# Side-chain substitutions in a minibinder for a cyclophilin-like domain

The surface this binder covers combines aromatic side chains on the target's strands with loops bearing prolines, serines and glutamates. The target is a cyclophilin TM1367-like domain-containing protein, and the 65-residue minibinder lies against it with two helices. All structures and binding effects here come from calculation, not experiment.

Target sequence: MGDRQVQISAGNLTVTATLNDLDTANQLWESLPVTGRVEIWGDEIYFSIPVAAEEELDSQETVESGTVAYWPPGSALCLFWGPTPISAPGEIRPASAVNVIGVLDCDPTLLAQVPSGATIIVEKAGG

Starting binder: MKKLKKKLKKISEKLEELIKILEGIKELVDYVLETGSERFYKQAIKAAKKFQEILEEFFEEIENQ

The two are predicted to dock like this:
Amino acid sequence: MGDRQVQISAGNLTVTATLNDLDTANQLWESLPVTGRVEIWGDEIYFSIPVAAEEELDSQETVESGTVAYWPPGSALCLFWGPTPISAPGEIRPASAVNVIGVLDCDPTLLAQVPSGATIIVEKAGG
Amino acid sequence: MKKLKKKLKKISEKLEELIKILEGIKELVDYVLETGSERFYKQAIKAAKKFQEILEEFFEEIENQ
């Protein structure tokens, strides 16, 4: 299991996430720190990152609350805590399949307090 | 005047949501064009159909207000 933690600062919120060992997660790790502006899409935060990863073999069309993922069509880092506008009841559905690269270490619903347009910074934790 | 301004603000916010959905669909379609992914093509169609539903709801809200 990967023990690589990232710190996510979005508006006034600071949380951590644990990355897995997928190639996309390695690419994100090597690109840190990354920064952008929060975009909100239902119960999802996303922003573009300088990572050009292809769809992984185990990419997922639905995810769990607390998922950290990469969306290839937009080169976006995504954080989920609930349904998106295209989700059916009881599911969390990205716009299309995502590479799941990690999990938030906190109650994911804390992300609901982050306003659209806030600065988001992701960096290696501890460092 | 305040009532009209509030109504227009709600419409503007909904339009921003619709625009973001369309931008996502366009990015998805462009990705399909670049990669030839049949899986993402099917997902683009699903997203477009969902957008149609959301757009119809928007028009109903406007007509009822």

Each mutant is built on and compared with the current lead, which at first is the starting binder.

## Tyrosine in place of Ile54

Ile54, on the binder's second helix, only grazes the target's Pro85. What does tyrosine do here?

It is predicted to be deleterious. The mutant has no reliable docked arrangement, and so marginal an original contact does little to explain why.

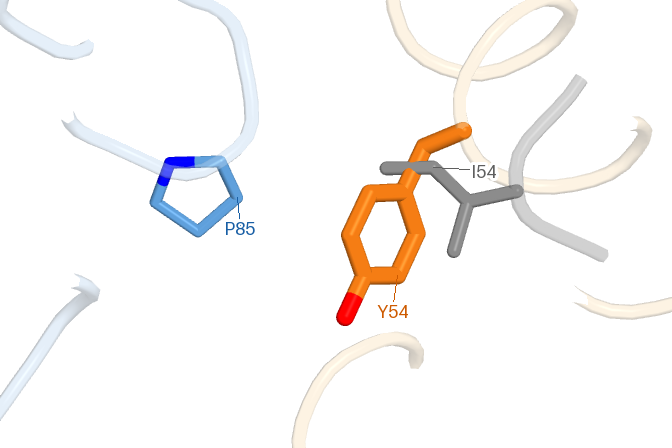
Tyrosine in place of Ile54 near the target's Pro85, with the old side chain gray, the new one orange and target residues blue. Each close-up shows one of several predicted models, with close polar atoms joined by dashes; only those that persist from model to model count as bonds in the text.

## Leucine in place of Ile21

Ile21, on the first helix, rests against the target's Trp41 and Pro85. Does its isomer behave differently?

Computed binding goes up sharply, and this mutant becomes the current lead. Leu21 keeps Trp41 and trades Pro85 for Ile86. Elsewhere, the binder's Glu17 gains a backbone hydrogen bond to Trp41, and its Glu27 reaches the target's Pro73. Leucine branches farther from the backbone, which may let the helix settle better against this hydrophobic patch.

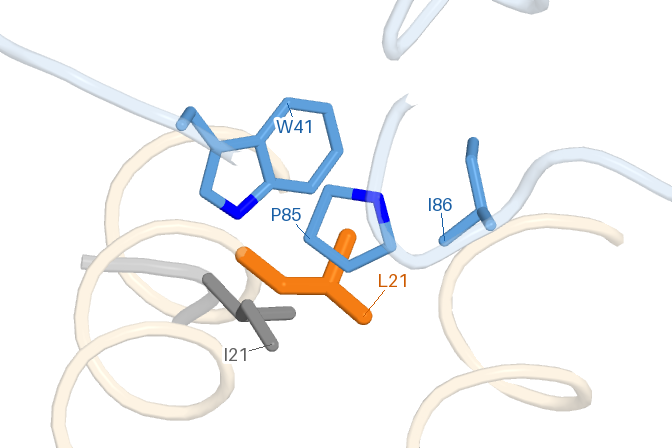
Leucine in place of Ile21, with the target's Trp41, Pro85 and Ile86.

## Tyrosine in place of Leu21

Leu21 lies against the target's Trp41 and Ile86. How does an aromatic ring fare there?

The mutant is predicted to bind far worse. Its placement is uncertain, but the rigid, hydroxyl-tipped ring is plausibly too large for the space.

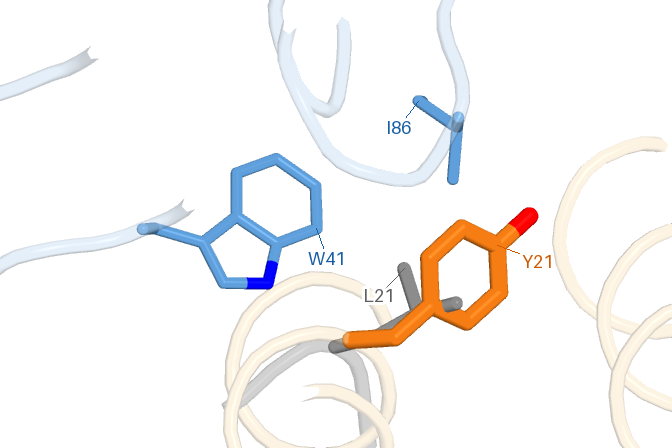
Tyrosine in place of Leu21, overlaid on the earlier pose, with the target's Trp41 and Ile86.

## Valine in place of Gln43

Gln43, on the second helix, touches the target's Glu61 and Ser96 and hydrogen-bonds to the backbone of Ala97. What follows from making it valine?

Computed binding drops steeply, and no dependable pose emerges. Valine's side chain cannot hydrogen-bond, so it probably leaves these polar groups without a partner.

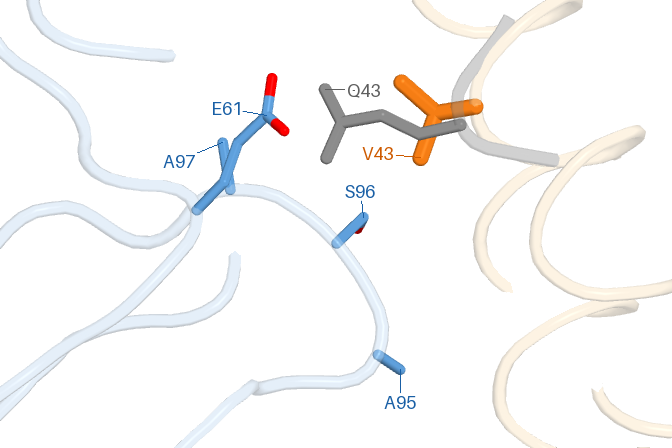
Valine in place of Gln43, overlaid on the earlier pose, with the target's Glu61, Ala95, Ser96 and Ala97.

## Methionine in place of Glu17, histidine in place of Ser37

Glu17, on the first helix, has its backbone hydrogen bond to the target's Trp41 and touches Pro85. Ser37, in a binder loop, brushes the target's Glu55. What do these substitutions do together?

The pair scores far below the current lead, with no trustworthy pose. Neither substitution can be singled out, and the old contacts offer no clear cause.

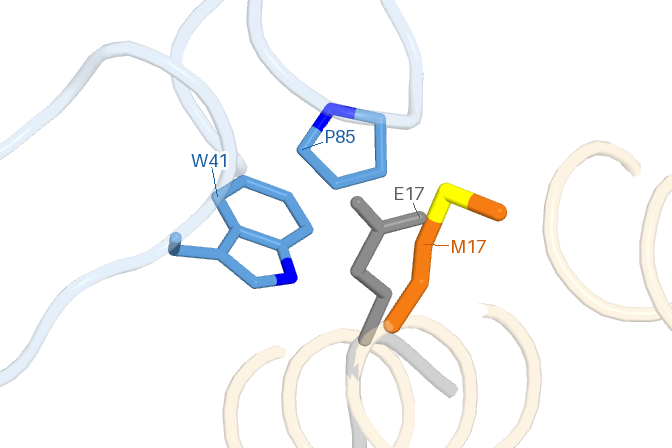
Methionine in place of Glu17, overlaid on the earlier pose, with the target's Trp41 and Pro85.

## Lysine in place of Leu21, phenylalanine in place of Tyr31

Leu21 meets the target's Trp41 and Ile86, while Tyr31, farther along the helix, lies on Pro72 and Pro73. How does this combination compare?

It is predicted to diminish binding greatly, and its docking is unresolved. Phenylalanine retains a ring for the prolines, so a charge on the hydrophobic patch is the likelier cause, though this mutant cannot separate the two.

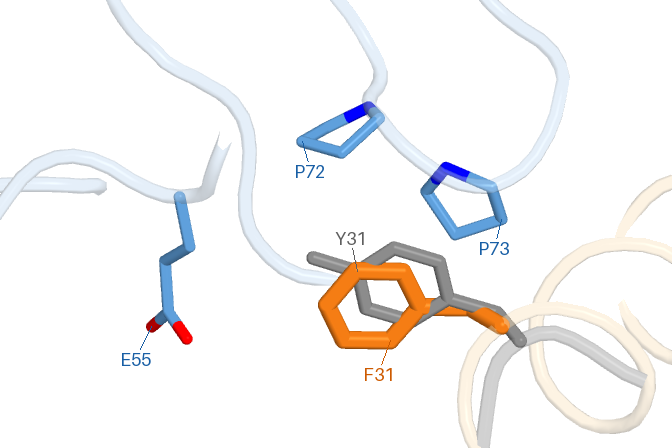
Phenylalanine in place of Tyr31, overlaid on the earlier pose, with the target's Glu55, Pro72 and Pro73.

## Isoleucine in place of Phe40

Phe40, on the second helix, nestles among the target's Glu55, Pro73, Ser96 and Ala97. What happens with an aliphatic side chain?

The substitution is predicted to be strongly deleterious, leaving no convincing pose. Isoleucine is hydrophobic too, but presumably lacks the reach and flat face to span these loops.

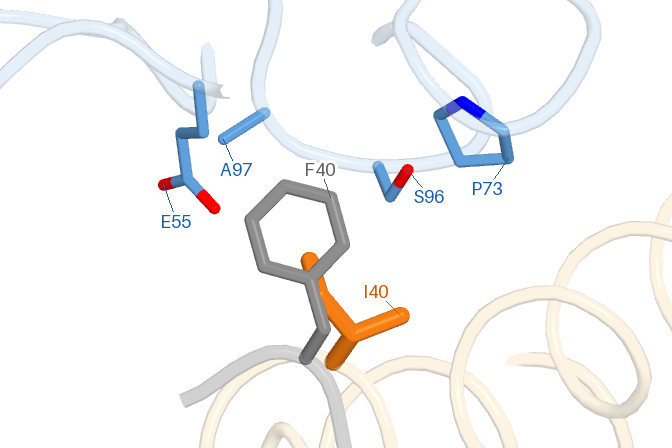
Isoleucine in place of Phe40, with the target's Glu55, Pro73, Ser96 and Ala97.

## Tyrosine in place of Lys20

Lys20, on the first helix, lies along the target's Trp41 and hydrogen-bonds to the backbone of Ile40. Which way does tyrosine move the prediction?

Computed binding goes far down, and the mutant cannot be placed with confidence. A stiff ring probably cannot copy the way lysine's flexible chain follows the tryptophan and delivers an amino group to the backbone.

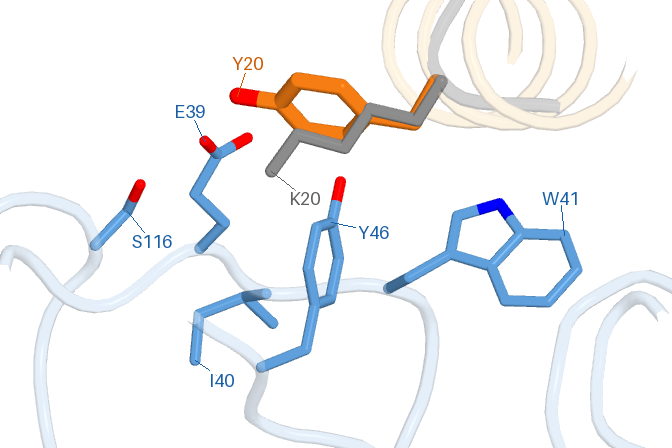
Tyrosine in place of Lys20, with the target's Glu39, Ile40, Trp41, Tyr46 and Ser116.

## Phenylalanine in place of Glu27

Glu27, on the first helix, contacts the target's Trp71 and Pro73. What is the effect of a ring beside them?

This mutant is predicted to bind much worse, and its position is ambiguous. Although tryptophan and proline often welcome aromatic partners, there may be too little room here.

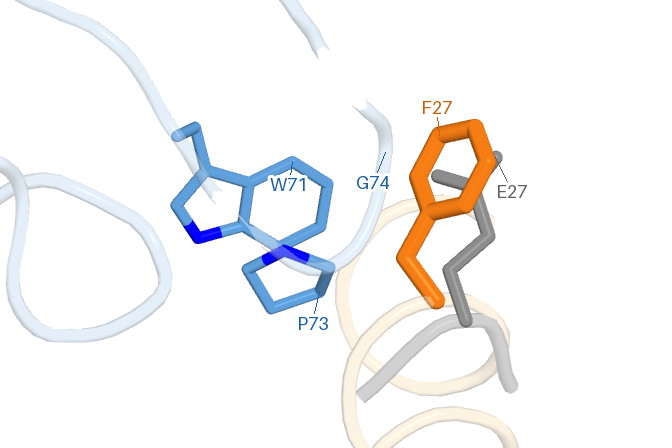
Phenylalanine in place of Glu27, overlaid on the earlier pose, with the target's Trp71, Pro73 and Gly74.

## Lysine in place of Leu21

Leu21 again starts against the target's Trp41 and Ile86, and this time the binder keeps Tyr31. What does lysine do alone?

It scores far below the current lead, without a credible pose. Burying a charge against nonpolar side chains is probably costly. This substitution suffices for a loss like the earlier pair's, so the effect of Phe31 remains unknown.

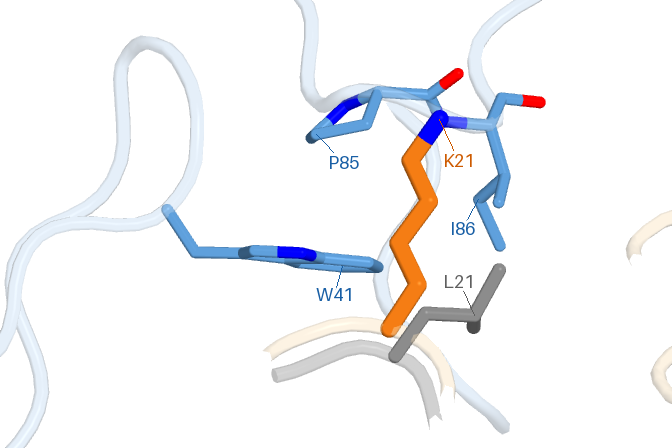
Lysine in place of Leu21, overlaid on the earlier pose, with the target's Trp41, Pro85 and Ile86.

## Lysine in place of Arg39

Arg39, on the second helix, forms salt bridges with the target's Glu55 and Glu61 and hydrogen-bonds to Ser59, including its backbone. Are the two basic residues interchangeable?

Lysine is predicted to diminish binding. It keeps the Glu55 salt bridge and a hydrogen bond to Ser59, but loses Glu61 and the serine's backbone. Arginine's broad guanidinium group seems better able to engage these partners at once.

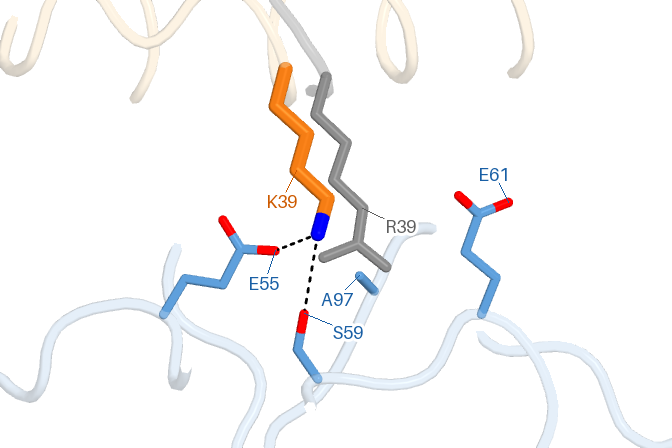
Lysine in place of Arg39, with the target's Glu55, Ser59, Glu61 and Ala97.

## Lysine in place of Arg39, asparagine in place of Gln43

Arg39 and Gln43, a helical turn apart, both contact the target's Glu61. What happens when both change?

The pair is predicted to be neutral, so the current lead stays. Lys39 holds Glu55 and Ser59, now including the serine's backbone. Asn43 preserves glutamine's contacts with Ser96 and Ala97 and hydrogen-bonds to Glu61. Since lysine alone lowers computed binding, asparagine appears to compensate, perhaps by engaging the glutamate that lysine leaves free.

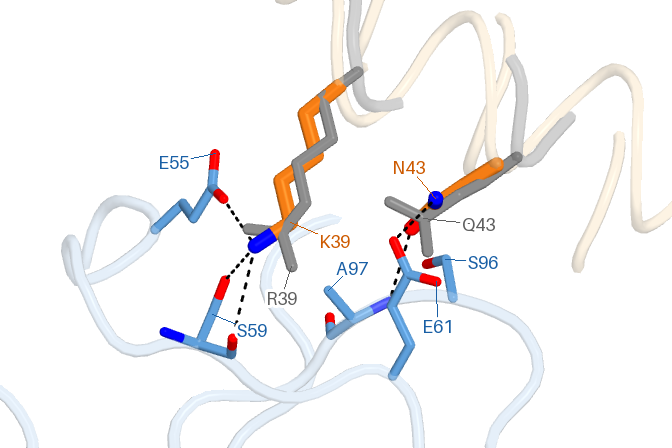
Lysine in place of Arg39 and asparagine in place of Gln43, with the target's Glu55, Ser59, Glu61, Ser96 and Ala97.

## Methionine in place of Lys20

Lys20 touches the target's Trp41 and bonds to the Ile40 backbone. How does a flexible, uncharged chain compare?

Computed binding goes down, though less than with tyrosine. Met20 retains Trp41 and reaches the target's Tyr46, but the hydrogen bond is gone. The added packing apparently cannot make up for lysine's amino group.

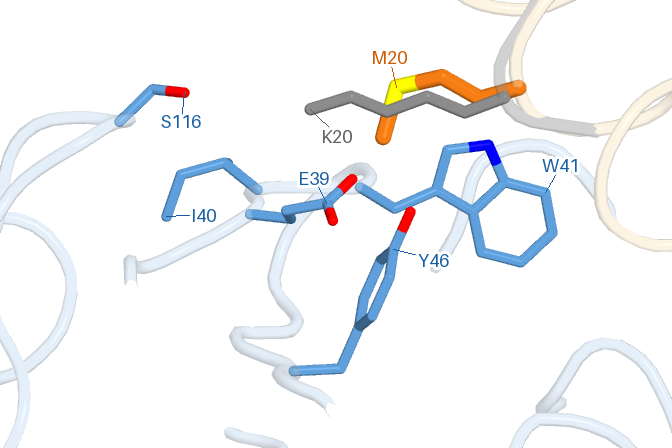
Methionine in place of Lys20, with the target's Glu39, Ile40, Trp41, Tyr46 and Ser116.

## Asparagine in place of both Glu27 and Gln43

Glu27 sits against the target's Trp71 and Pro73, and Gln43 against Glu61, Ser96 and Ala97. What comes of shortening both?

The mutant scores above the current lead and replaces it. Asn27 keeps the same neighbors, Asn43 again adds a hydrogen bond to Glu61, and the binder's Lys20 now touches the target's Tyr46. Either the new bond or the removal of a charge beside nonpolar rings could contribute, but neither substitution is tested alone.

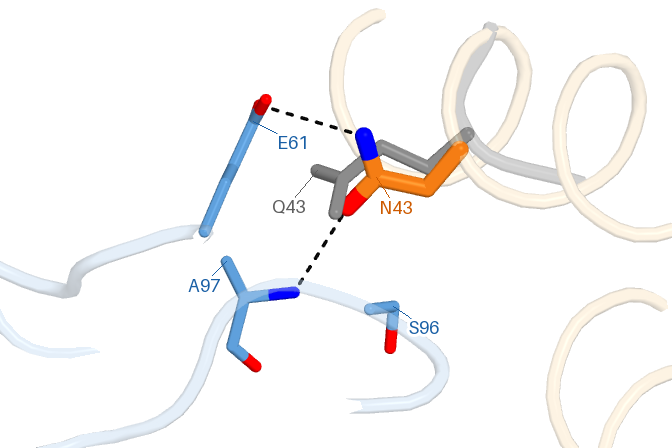
Asparagine in place of Gln43, with the target's Glu61, Ser96 and Ala97.

## Phenylalanine in place of Gly24

Gly24, on the first helix, makes only glancing contact with the target's Trp71. What does a large side chain do here?

Phenylalanine is predicted to boost binding, and this mutant becomes the current lead. Its ring meets the target's Trp41, Tyr46, Trp71 and Ala95, while the binder's Lys20 gives up Tyr46. It likely fills an aromatic hollow that glycine leaves empty, and replacing glycine may also steady the helix.

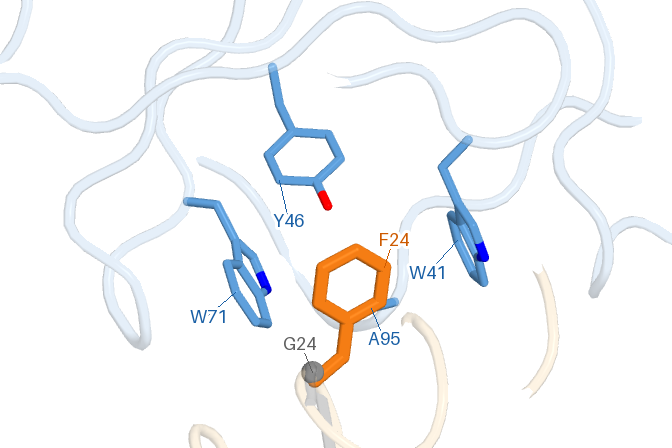
Phenylalanine in place of Gly24, with the target's Trp41, Tyr46, Trp71 and Ala95.

## Lysine in place of Arg39, valine in place of Phe40

Arg39 links the target's Glu55, Ser59 and Glu61, and Phe40 lies among Glu55, Pro73, Ser96 and Ala97. How do these replacements fare together?

They are predicted to be severely deleterious, and no pose is well supported. Given the result with isoleucine, losing the ring is the probable main cause, although lysine may contribute.

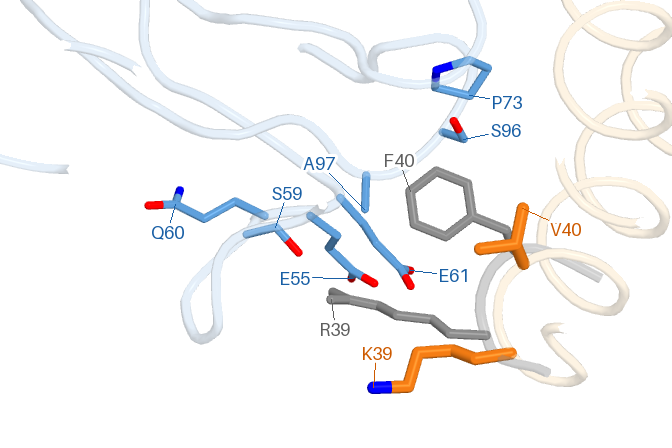
Lysine in place of Arg39 and valine in place of Phe40, overlaid on the earlier pose, with the target's Glu55, Ser59, Gln60, Glu61, Pro73, Ser96 and Ala97.

## The resulting design

The best design carries Leu21, Phe24, Asn27 and Asn43. It is predicted to bind far better than the starting binder, with a confidently modelled interface.

Final binder: MKKLKKKLKKISEKLEELIKLLEFIKNLVDYVLETGSERFYKNAIKAAKKFQEILEEFFEEIENQ

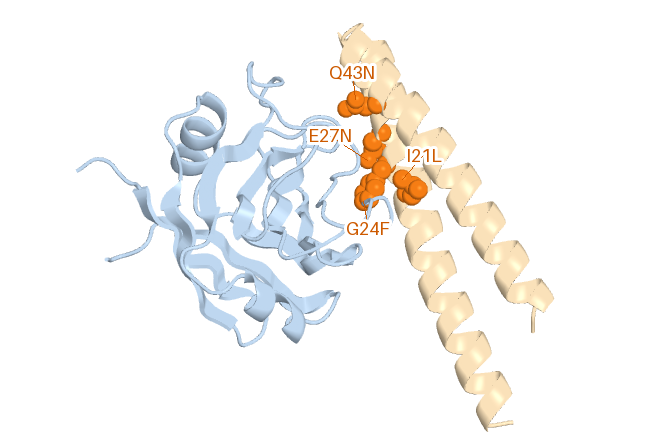
The final complex, with the target pale blue, the binder pale orange and the substituted side chains as orange spheres.

## What the predictions favor

On the first helix, the predictions favor leucine at 21 against the target's Trp41 and Ile86, and phenylalanine at 24 in the aromatic hollow. Position 20 prefers lysine, which bonds to the target's Ile40 backbone and, in the final model, forms a salt bridge with Glu39. The binder's Asn27 and Tyr31 cover the target's Trp71, Pro72 and Pro73.

On the second helix, they favor arginine at 39 for the target's Glu55, Ser59 and Glu61, phenylalanine at 40 between the loops, and an amide at 43 to bond with the Ala97 backbone. Asparagine there also bonds to Glu61.

The substitutions to avoid are lysine or tyrosine at 21, methionine or tyrosine at 20, phenylalanine at 27, tyrosine at 54, small branched side chains at 40 and valine at 43. Among the added rings, computed binding rewards only the one placed where glycine leaves room.